# An antibody Fv against a DUF2624 domain-containing protein

The starting design was an antibody Fv that sat across a mostly helical surface of a DUF2624 domain-containing protein from Bacillaceae.

Target sequence: MNIIMQQLINQKINSITESEFIQLAHKHGYQVTPAQTKAIFKIIKAQRIDIGNRSQIDQILERLRTETDPYIAGVVDELFEQFQHYLD

Starting design: VH: QVQLVQSGAEVKKPGSSVKVSCKASGGNLNNLYSSWVRQAPGQGLEYLGWIKPNIDLIKYNEKFKGRVTITADKSTSTAYMELSSLRSEDTAVYYCARFNFGYFLPNNEDYWGQGTMVTVSS VL: DVVMTQSPLSLPVTLGQPASISCRSSQSLVDSRGRTRLYWFQQRPGQSPRRLIYKVSNRDSGVPDRFSGSGSGTDFTLKISRVEAEDVGVYYCMQFLKSRITFGQGTKLEIK

Predicted starting complex, target first:
């Protein structure tokens, strides 16, 4: 595991703004509304995220699936996958 | 509607390089994995590498690392693969493809170019 | 490197009969997040490949339901319930673990 790369990814994830998130999703082919983004941020900003903590990520995705909708959980899951490529 | 159109067949001498282009027409596919796969005559599929153009993230098959360069021009929706130090065993049809490998979202995006024959002969 | 091994490599089938293709990986295809990264492709004679199955068992759009995928861990199967003439071609399994891709050797399906 590349500890330096993981720290940089975690910094990016934990510092991302709502506007940056919308742009990031668009770059990956997903459209999210400002309202959807606000709902996402209520869940993801409730803790400091470590991309290497599988249990934490799974809990975040389950909360998104149940407290928003499956599409939104799917978008966030795909974005986590894209960050994982940098660690592979 | 969406098509991947590759550059034409090439005949090359050993030691030279080839650069194959792959243009997406009828849509913008810069969010997909832009992949390169080759097939030697009578043989199976062999992966070279991929790029995600919108984030410029590149991964290569280690067998070809140092000889293959994959790039993309987002403004024209065109991907490129360049293979250097060509040998006779590099004679193959080279395919570009664009996929989505996501897990949870619908995944019906699978586009392939027509293939580009590259012949390496002395 | 993950090695993908297919059997059989040649599969003559009577029209209308079932066909089954095996794919075995040298290591588990379950990624760090518990997802299985196994795909199936079809290449008809003289054509570019196309994806049939993603993530073990999900058919791509426009793929007939006579095609099904199954398996787990290291052992996977593509089945065709009733082979039709248009099914002639070479079938490849493919893995996408840790951002790396390898294909199986291919299974040539022919009508006998």
């Amino acid at each position: 595991m590349n500890i330096i790369m993981q720290q940089l990814i975690n910094q990016k994830i934990n510092s991302i703004t709502e506007s940056e998130f919308i742009q990031l999703a668009h770059k990956h082919g997903y459209q999210v509304t400002p309202a959807q983004t606000k709902a996402i941020f209520k869940i993801i900003k409730a803790q400091r995220i470590d991309i290497g903590n599988r249990s934490q990520i799974d809990q975040i995705l389950e909360r998104l699936r149940t407290e928003t909708d499956p599409y939104i959980a799917g978008v966030v899951d795909e974005l986590f996958e894209q960050f994982q490529h940098y660690l592979d | 509607q969406v098509q991947l159109v590759q550059s034409g067949a090439e005949v090359k001498k050993p030691g030279s390089s080839v650069k194959v282009s792959c243009k997406a027409s009828g849509g913008n596919l810069n969010n997909l994995y832009s992949s390169w796969v080759r097939q030697a005559p009578g043989q199976g599929l062999e992966y070279l590498g991929w790029i995600k153009p919108n984030i410029d993230l590149i991964k290569y098959n280690e067998k070809f690392k140092g000889r293959v360069t994959i790039t993309a021009d987002k403004s024209t929706s065109t991907a490129y693969m360049e293979l250097s130090s060509l040998r006779s065993e590099d004679t193959a049809v080279y395919y570009c493809a664009r996929f989505n490998f996501g897990y949870f979202l619908p995944n019906n995006e699978d586009y392939w170019g027509q293939g580009t024959m590259v012949t390496v002969s002395s | 490197d993950v090695v993908m091994t297919q059997s059989p490599l040649s599969l003559p089938v009577t029209l209308g009969q079932p066909a089954s293709i095996s794919c075995r990986s040298s290591q588990s295809l379950v990624d760090s997040r518990g997802r299985t990264r196994l795909y199936w492709f079809q290449q008809r004679p003289g054509q570019s490949p196309r994806r049939l199955i993603y993530k073990v068992s999900n058919r791509d759009s426009g793929v007939p339901d006579r095609f099904s995928g199954s398996g787990s861990g290291t052992d996977f199967t593509l089945k065709i319930s009733r082979v039709e003439a248009e099914d002639v071609g070479v079938y490849y399994c493919m893995q996408f673990l840790k951002s790396r891709i390898t294909f199986g050797q291919g299974t040539k399906l022919e009508i006998k």

All structures and outcomes here were computed, not measured. Antibody residues carry H: or L: for the heavy or light chain, target residues have no prefix, and numbering is sequential along each chain.

CDR-H1 and CDR-H2 lay against Lys27, His28 and the stretch from Gln82 to Tyr86. CDR-H3 placed H:Leu105 among Tyr30, Tyr71, Gly74 and Val75. Arginines in CDR-L1 paired with Asp77 and Glu81, while CDR-L3 reached His85 and Asp88.

## The heavy-chain loops

H:Leu57 to Trp, in CDR-H2, was predicted to make the antibody bind worse. Leucine had packed against His85 and Tyr86. Tryptophan traded Tyr86 for Gln82, and H:Tyr33, H:Trp50 and H:Lys59 lost contacts with His85, suggesting that the large ring disturbed its neighbours.

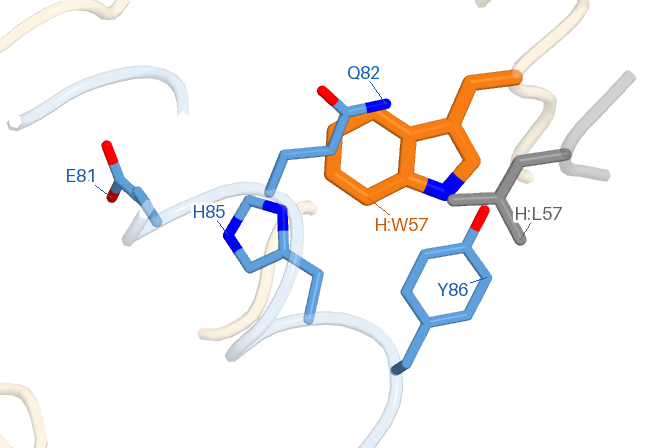
H:Leu57 (gray) to Trp (orange), with target residues Glu81, Gln82, His85 and Tyr86 in blue. These views use one predicted model apiece and draw its polar contacts as dashes; some don't hold up in repeat predictions, and the text doesn't count them.

H:Gly102 to Ser, in CDR-H3, gave a better predicted binder and was carried forward. Both residues only grazed Glu78. H:Ile55 gained packing against Lys27, but hydrogen bonds to His28 and Glu78 disappeared elsewhere, so the contacts offered no clear explanation. Serine may have restrained the loop, being less flexible than glycine.

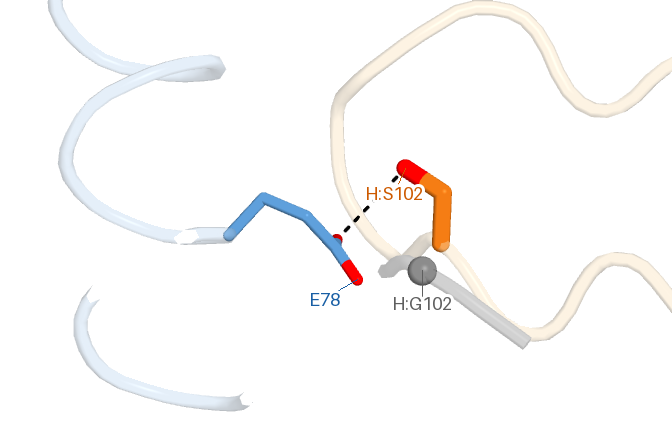
H:Gly102 to Ser, beside Glu78.

H:Asn31 to Tyr, in CDR-H1, left the modelled binder about as sticky toward the target, and asparagine stayed. Both side chains rested on His28 and Gly29, so the ring found no new partner.

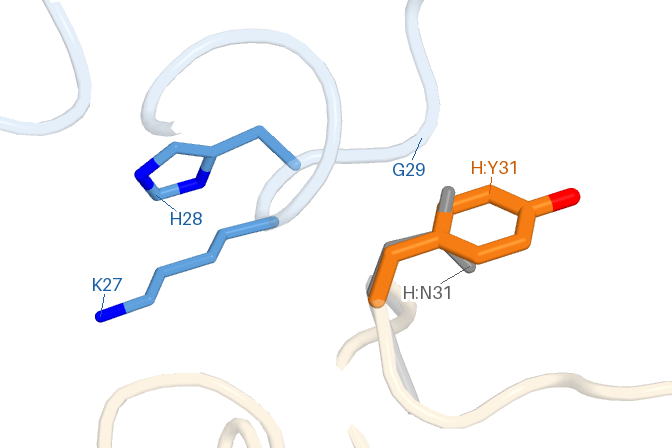
H:Asn31 to Tyr, with Lys27, His28 and Gly29.

## Along the helix from Tyr71 to Glu81

L:Arg35 to Ser, in CDR-L1, made predicted binding far worse. In the best design so far, this arginine formed salt bridges with Asp77 and Glu81. Removing its positive charge probably mattered, but the variant could not be placed reliably on the target, leaving its contacts uncertain.

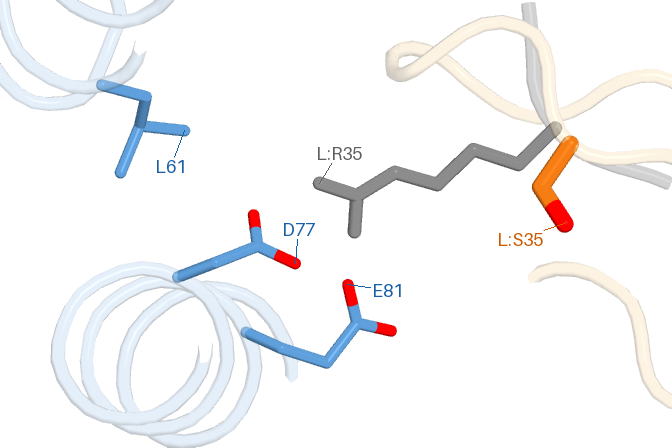
L:Arg35 to Ser, laid onto the earlier design's pose, with Leu61, Asp77 and Glu81.

H:Tyr103 to Val, in CDR-H3, produced a far worse binder in the computation. Tyrosine had hardly reached Glu78, whereas valine's backbone hydrogen-bonded to it. That gain could not explain the loss; perhaps the aromatic ring had supported the loop's shape.

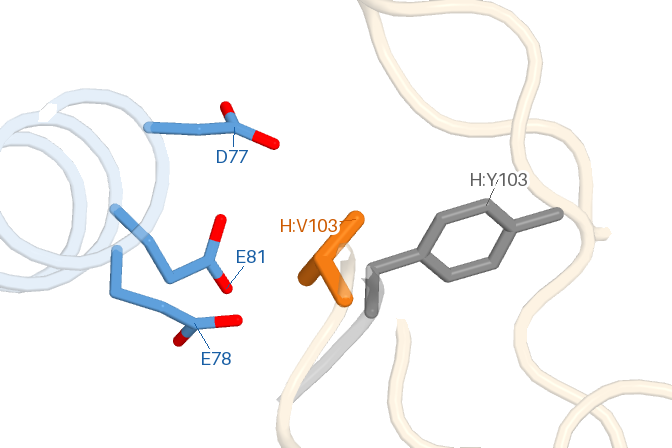
H:Tyr103 to Val, with Asp77, Glu78 and Glu81.

H:Tyr103 to Asn rendered the modelled antibody less sticky. The same backbone bond to Glu78 appeared, while H:Asn31 lost its packing against His28 and H:Leu105 against Gly74. Both smaller replacements had fared poorly, hinting that bulk mattered here.

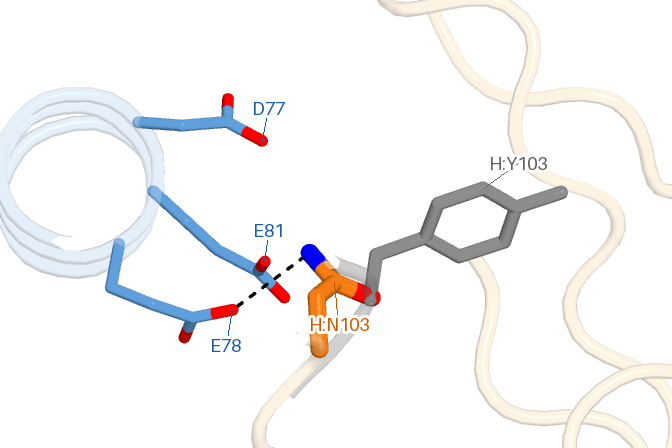
H:Tyr103 to Asn, with Asp77, Glu78 and Glu81.

H:Leu105 to Tyr was predicted to leave binding about the same, so leucine stayed. Tyrosine kept the packing against Tyr30, Tyr71, Gly74 and Val75, reached Glu78 and hydrogen-bonded to the backbone of Tyr71. Leucine apparently already covered this largely hydrophobic patch well enough.

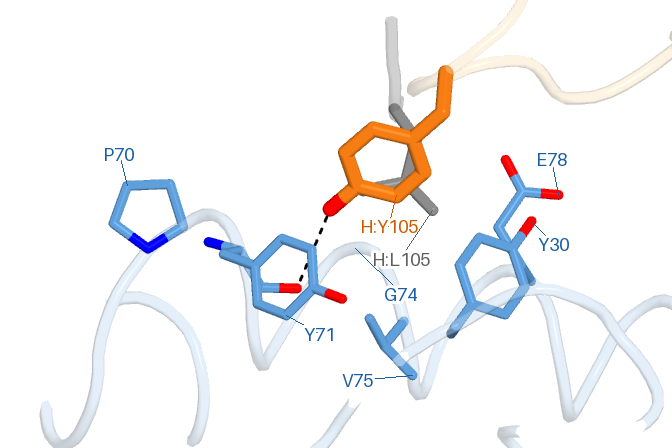
H:Leu105 to Tyr, among Tyr30, Tyr71, Gly74, Val75 and Glu78.

## The edges at Lys27 and Arg54

H:Asn54 to Ala, in CDR-H2, yielded a better predicted binder and joined H:Ser102 in the best design so far. Alanine still packed against Lys27 but gave up the hydrogen bond to its backbone, which H:Asn30 took over. H:Asn31 shifted its packing from His28 and Gly29 to Tyr30. The smaller side chain may have let CDR-H1 settle differently.

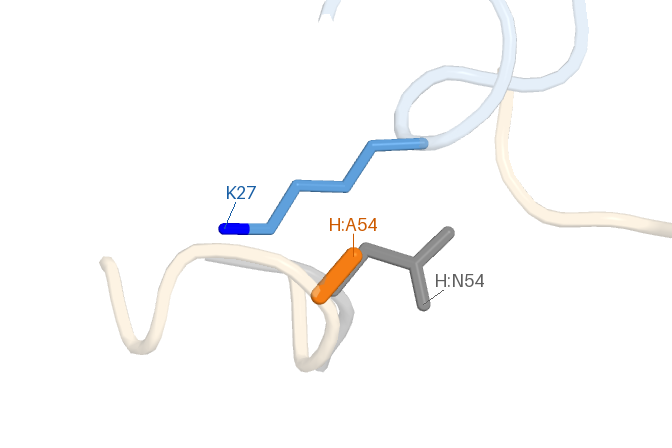
H:Asn54 to Ala, beside Lys27.

L:Gly34 to Ser, in CDR-L1, made the binder neither clearly more nor less sticky in the model and was not kept. Glycine had only brushed Arg54, and serine made no consistent target contact, as might be expected at the periphery.

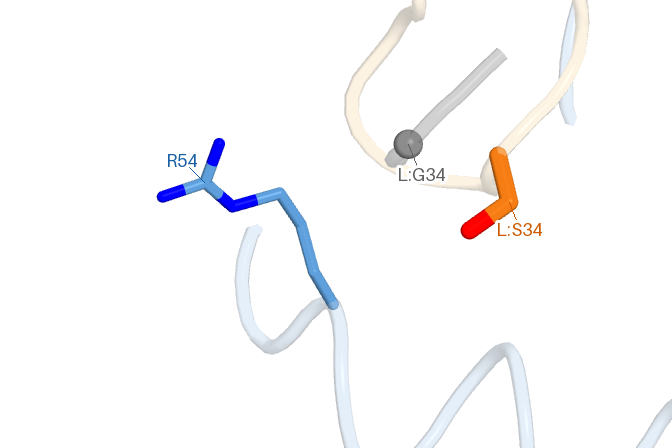
L:Gly34 to Ser, near Arg54.

## Around His85 and Tyr86

H:Leu57 to Gln was computed to make the antibody bind far worse. Glutamine retained His85 but lost Tyr86. H:Trp50 also came away from His85, and H:Asn30 and H:Ala54 from Lys27. A polar amide seemed a poor substitute for leucine against these rings.

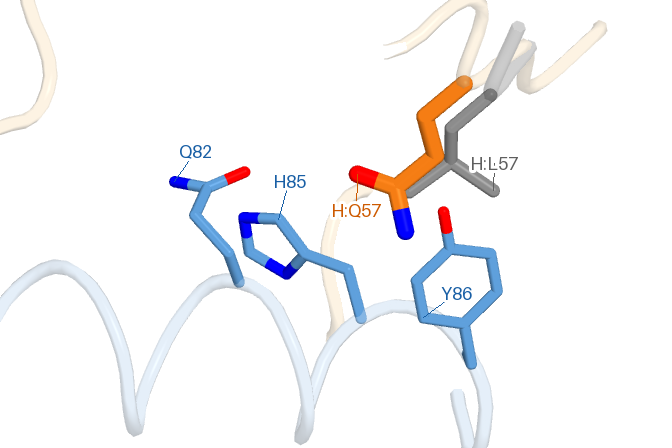
H:Leu57 to Gln, with Gln82, His85 and Tyr86.

H:Leu57 to Val brought essentially no change in predicted binding, and leucine remained. Valine lost His85 but held Tyr86, the reverse of glutamine. This suggested that nonpolar packing against Tyr86 was the more valuable part of leucine's role.

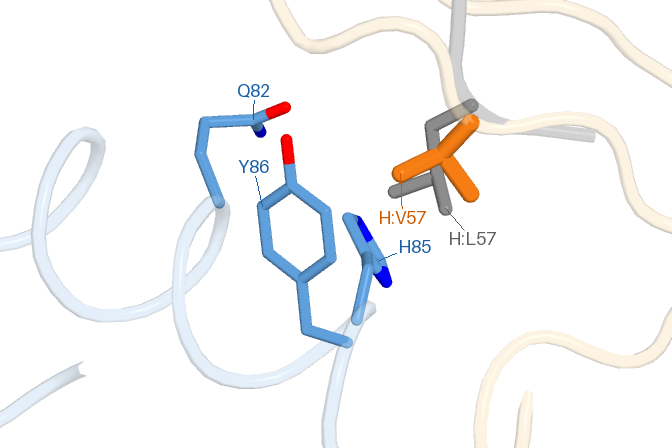
H:Leu57 to Val, with Gln82, His85 and Tyr86.

## CDR-H3, CDR-L3 and CDR-H2

H:Phe104 to Asn, together with L:Lys98 to His and L:Ser99 to Arg in CDR-L3, rendered the modelled binder less sticky. Asparagine replaced packing against Asp77 with a hydrogen bond, and histidine scarcely reached Asp88, where lysine had rested. Arginine lay against His85 without serine's hydrogen bonds to His85 and Asp88. H:Tyr33 also lost its hydrogen bonds to Gln82 and His85. No single mutation could be blamed.

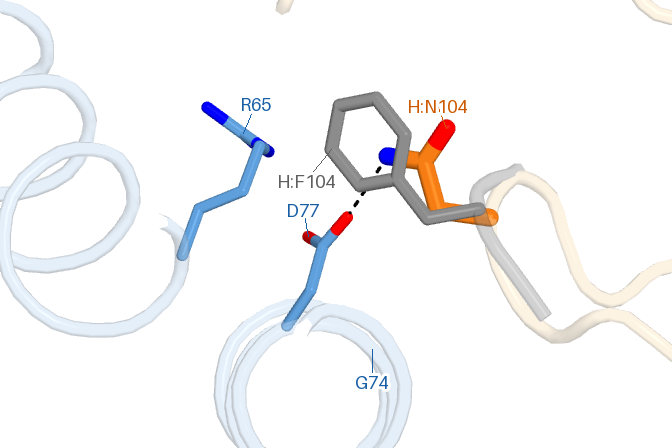
H:Phe104 to Asn, with Arg65, Gly74 and Asp77.

H:Ala54 to Ser made predicted binding worse. Serine kept the packing against Lys27, added His28 and formed hydrogen bonds to both, so the contacts alone did not explain the result. Polar groups must shed water to enter an interface, a cost that perhaps neither serine nor the original asparagine repaid.

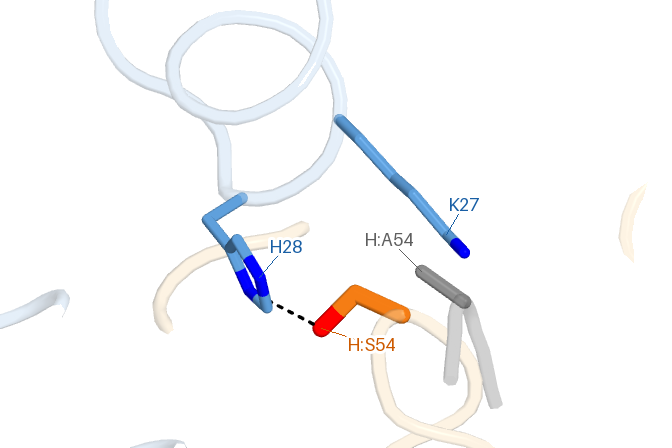
H:Ala54 to Ser, with Lys27 and His28.

H:Leu57 to His gave a far worse predicted binder, although histidine packed against His85 and Tyr86 as leucine had. Touching Tyr86 was therefore not enough. Taken together, the variants here pointed to a preference for a compact aliphatic side chain.

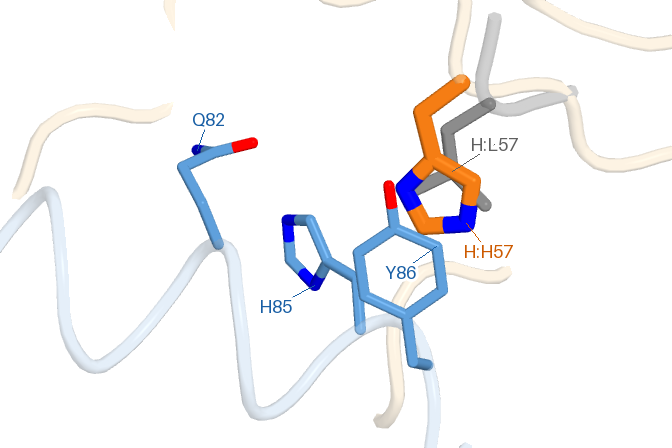
H:Leu57 to His, with Gln82, His85 and Tyr86.

## The surface around Gly74

H:Leu105 to Trp left the antibody far less sticky in the model. Tryptophan kept leucine's partners and added Glu78, but H:Asn30 and H:Ala54 lost their contacts with Lys27, as did H:Asn31 with Tyr30. The patch had tolerated tyrosine, but the larger double ring may have displaced the neighbouring loops.

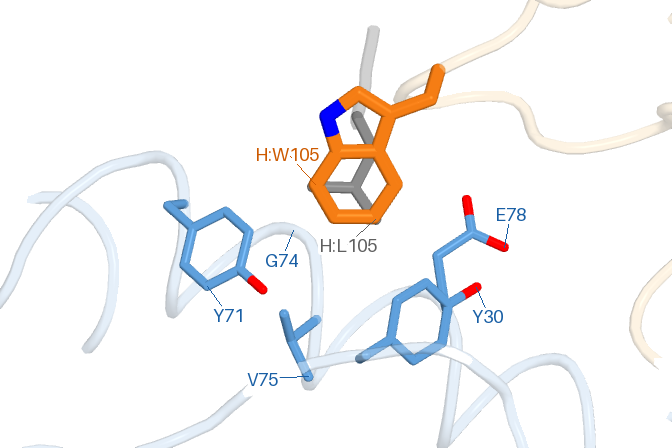
H:Leu105 to Trp, among Tyr30, Tyr71, Gly74, Val75 and Glu78.

H:Ile58 to Val, H:Tyr103 to Trp and H:Phe104 to Leu together were predicted to make the antibody bind better, and all were kept. Neither residue at H:58 made consistent target contact. Tryptophan, like tyrosine, only skimmed the target, while leucine packed against Gly74 as well as phenylalanine's partner Asp77. Elsewhere, H:Ser102 and H:Leu105 engaged Glu78, L:Arg33 gained a salt bridge with Asp58, and H:Lys52 let go of Gln82. The mutations' separate contributions remained unknown.

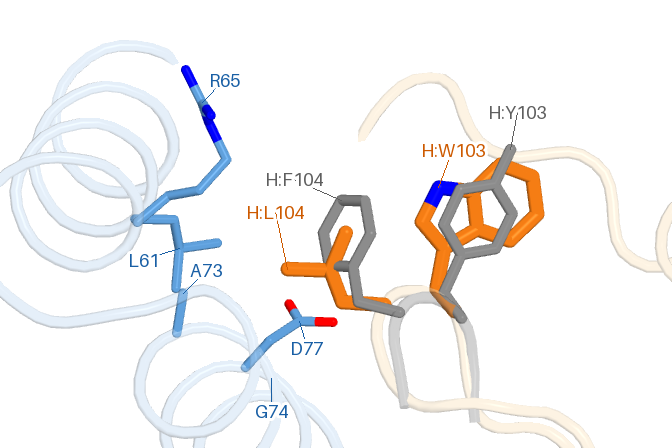
H:Phe104 to Leu and H:Tyr103 to Trp, with Leu61, Arg65, Ala73, Gly74 and Asp77.

## The whole interface

The best design overall combined H:Asn54 to Ala, H:Ile58 to Val, H:Gly102 to Ser, H:Tyr103 to Trp and H:Phe104 to Leu. It was predicted to bind far better than the starting design, with a confidently modelled interface.

Final design: VH: QVQLVQSGAEVKKPGSSVKVSCKASGGNLNNLYSSWVRQAPGQGLEYLGWIKPAIDLVKYNEKFKGRVTITADKSTSTAYMELSSLRSEDTAVYYCARFNFSWLLPNNEDYWGQGTMVTVSS VL: DVVMTQSPLSLPVTLGQPASISCRSSQSLVDSRGRTRLYWFQQRPGQSPRRLIYKVSNRDSGVPDRFSGSGSGTDFTLKISRVEAEDVGVYYCMQFLKSRITFGQGTKLEIK

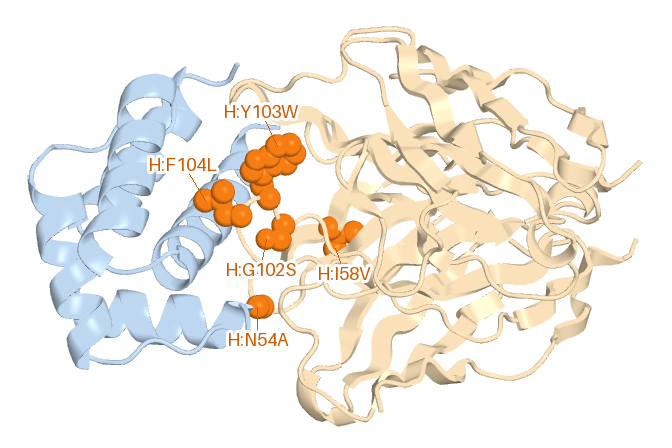
The final complex, with the target in pale blue, the binder in pale orange and the side chains that differ from the start as orange spheres.

The predictions favored positive charge facing Asp77 and Glu81, supplied by L:Arg33, L:Arg35 and L:Arg37, although only L:Arg35 was tested. They favored leucine or valine at H:57 against Tyr86, and leucine or tyrosine at H:105 on the patch around Tyr71 and Val75. H:Tyr33, H:Trp50, H:Lys59, L:Phe96 and L:Ser99 surrounded His85 with rings and hydrogen bonds, though none was varied alone.

The preferred supporting residues were alanine at H:54, serine over glycine at H:102 and a large aromatic at H:103, with leucine at H:104 supported only in combination. The predictions argued against removing the charge at L:35, shrinking H:103, putting polar side chains at H:54 or H:57, and placing tryptophan at H:57 or H:105. Suitable size and polarity were better guides to predicted binding than added hydrogen bonds.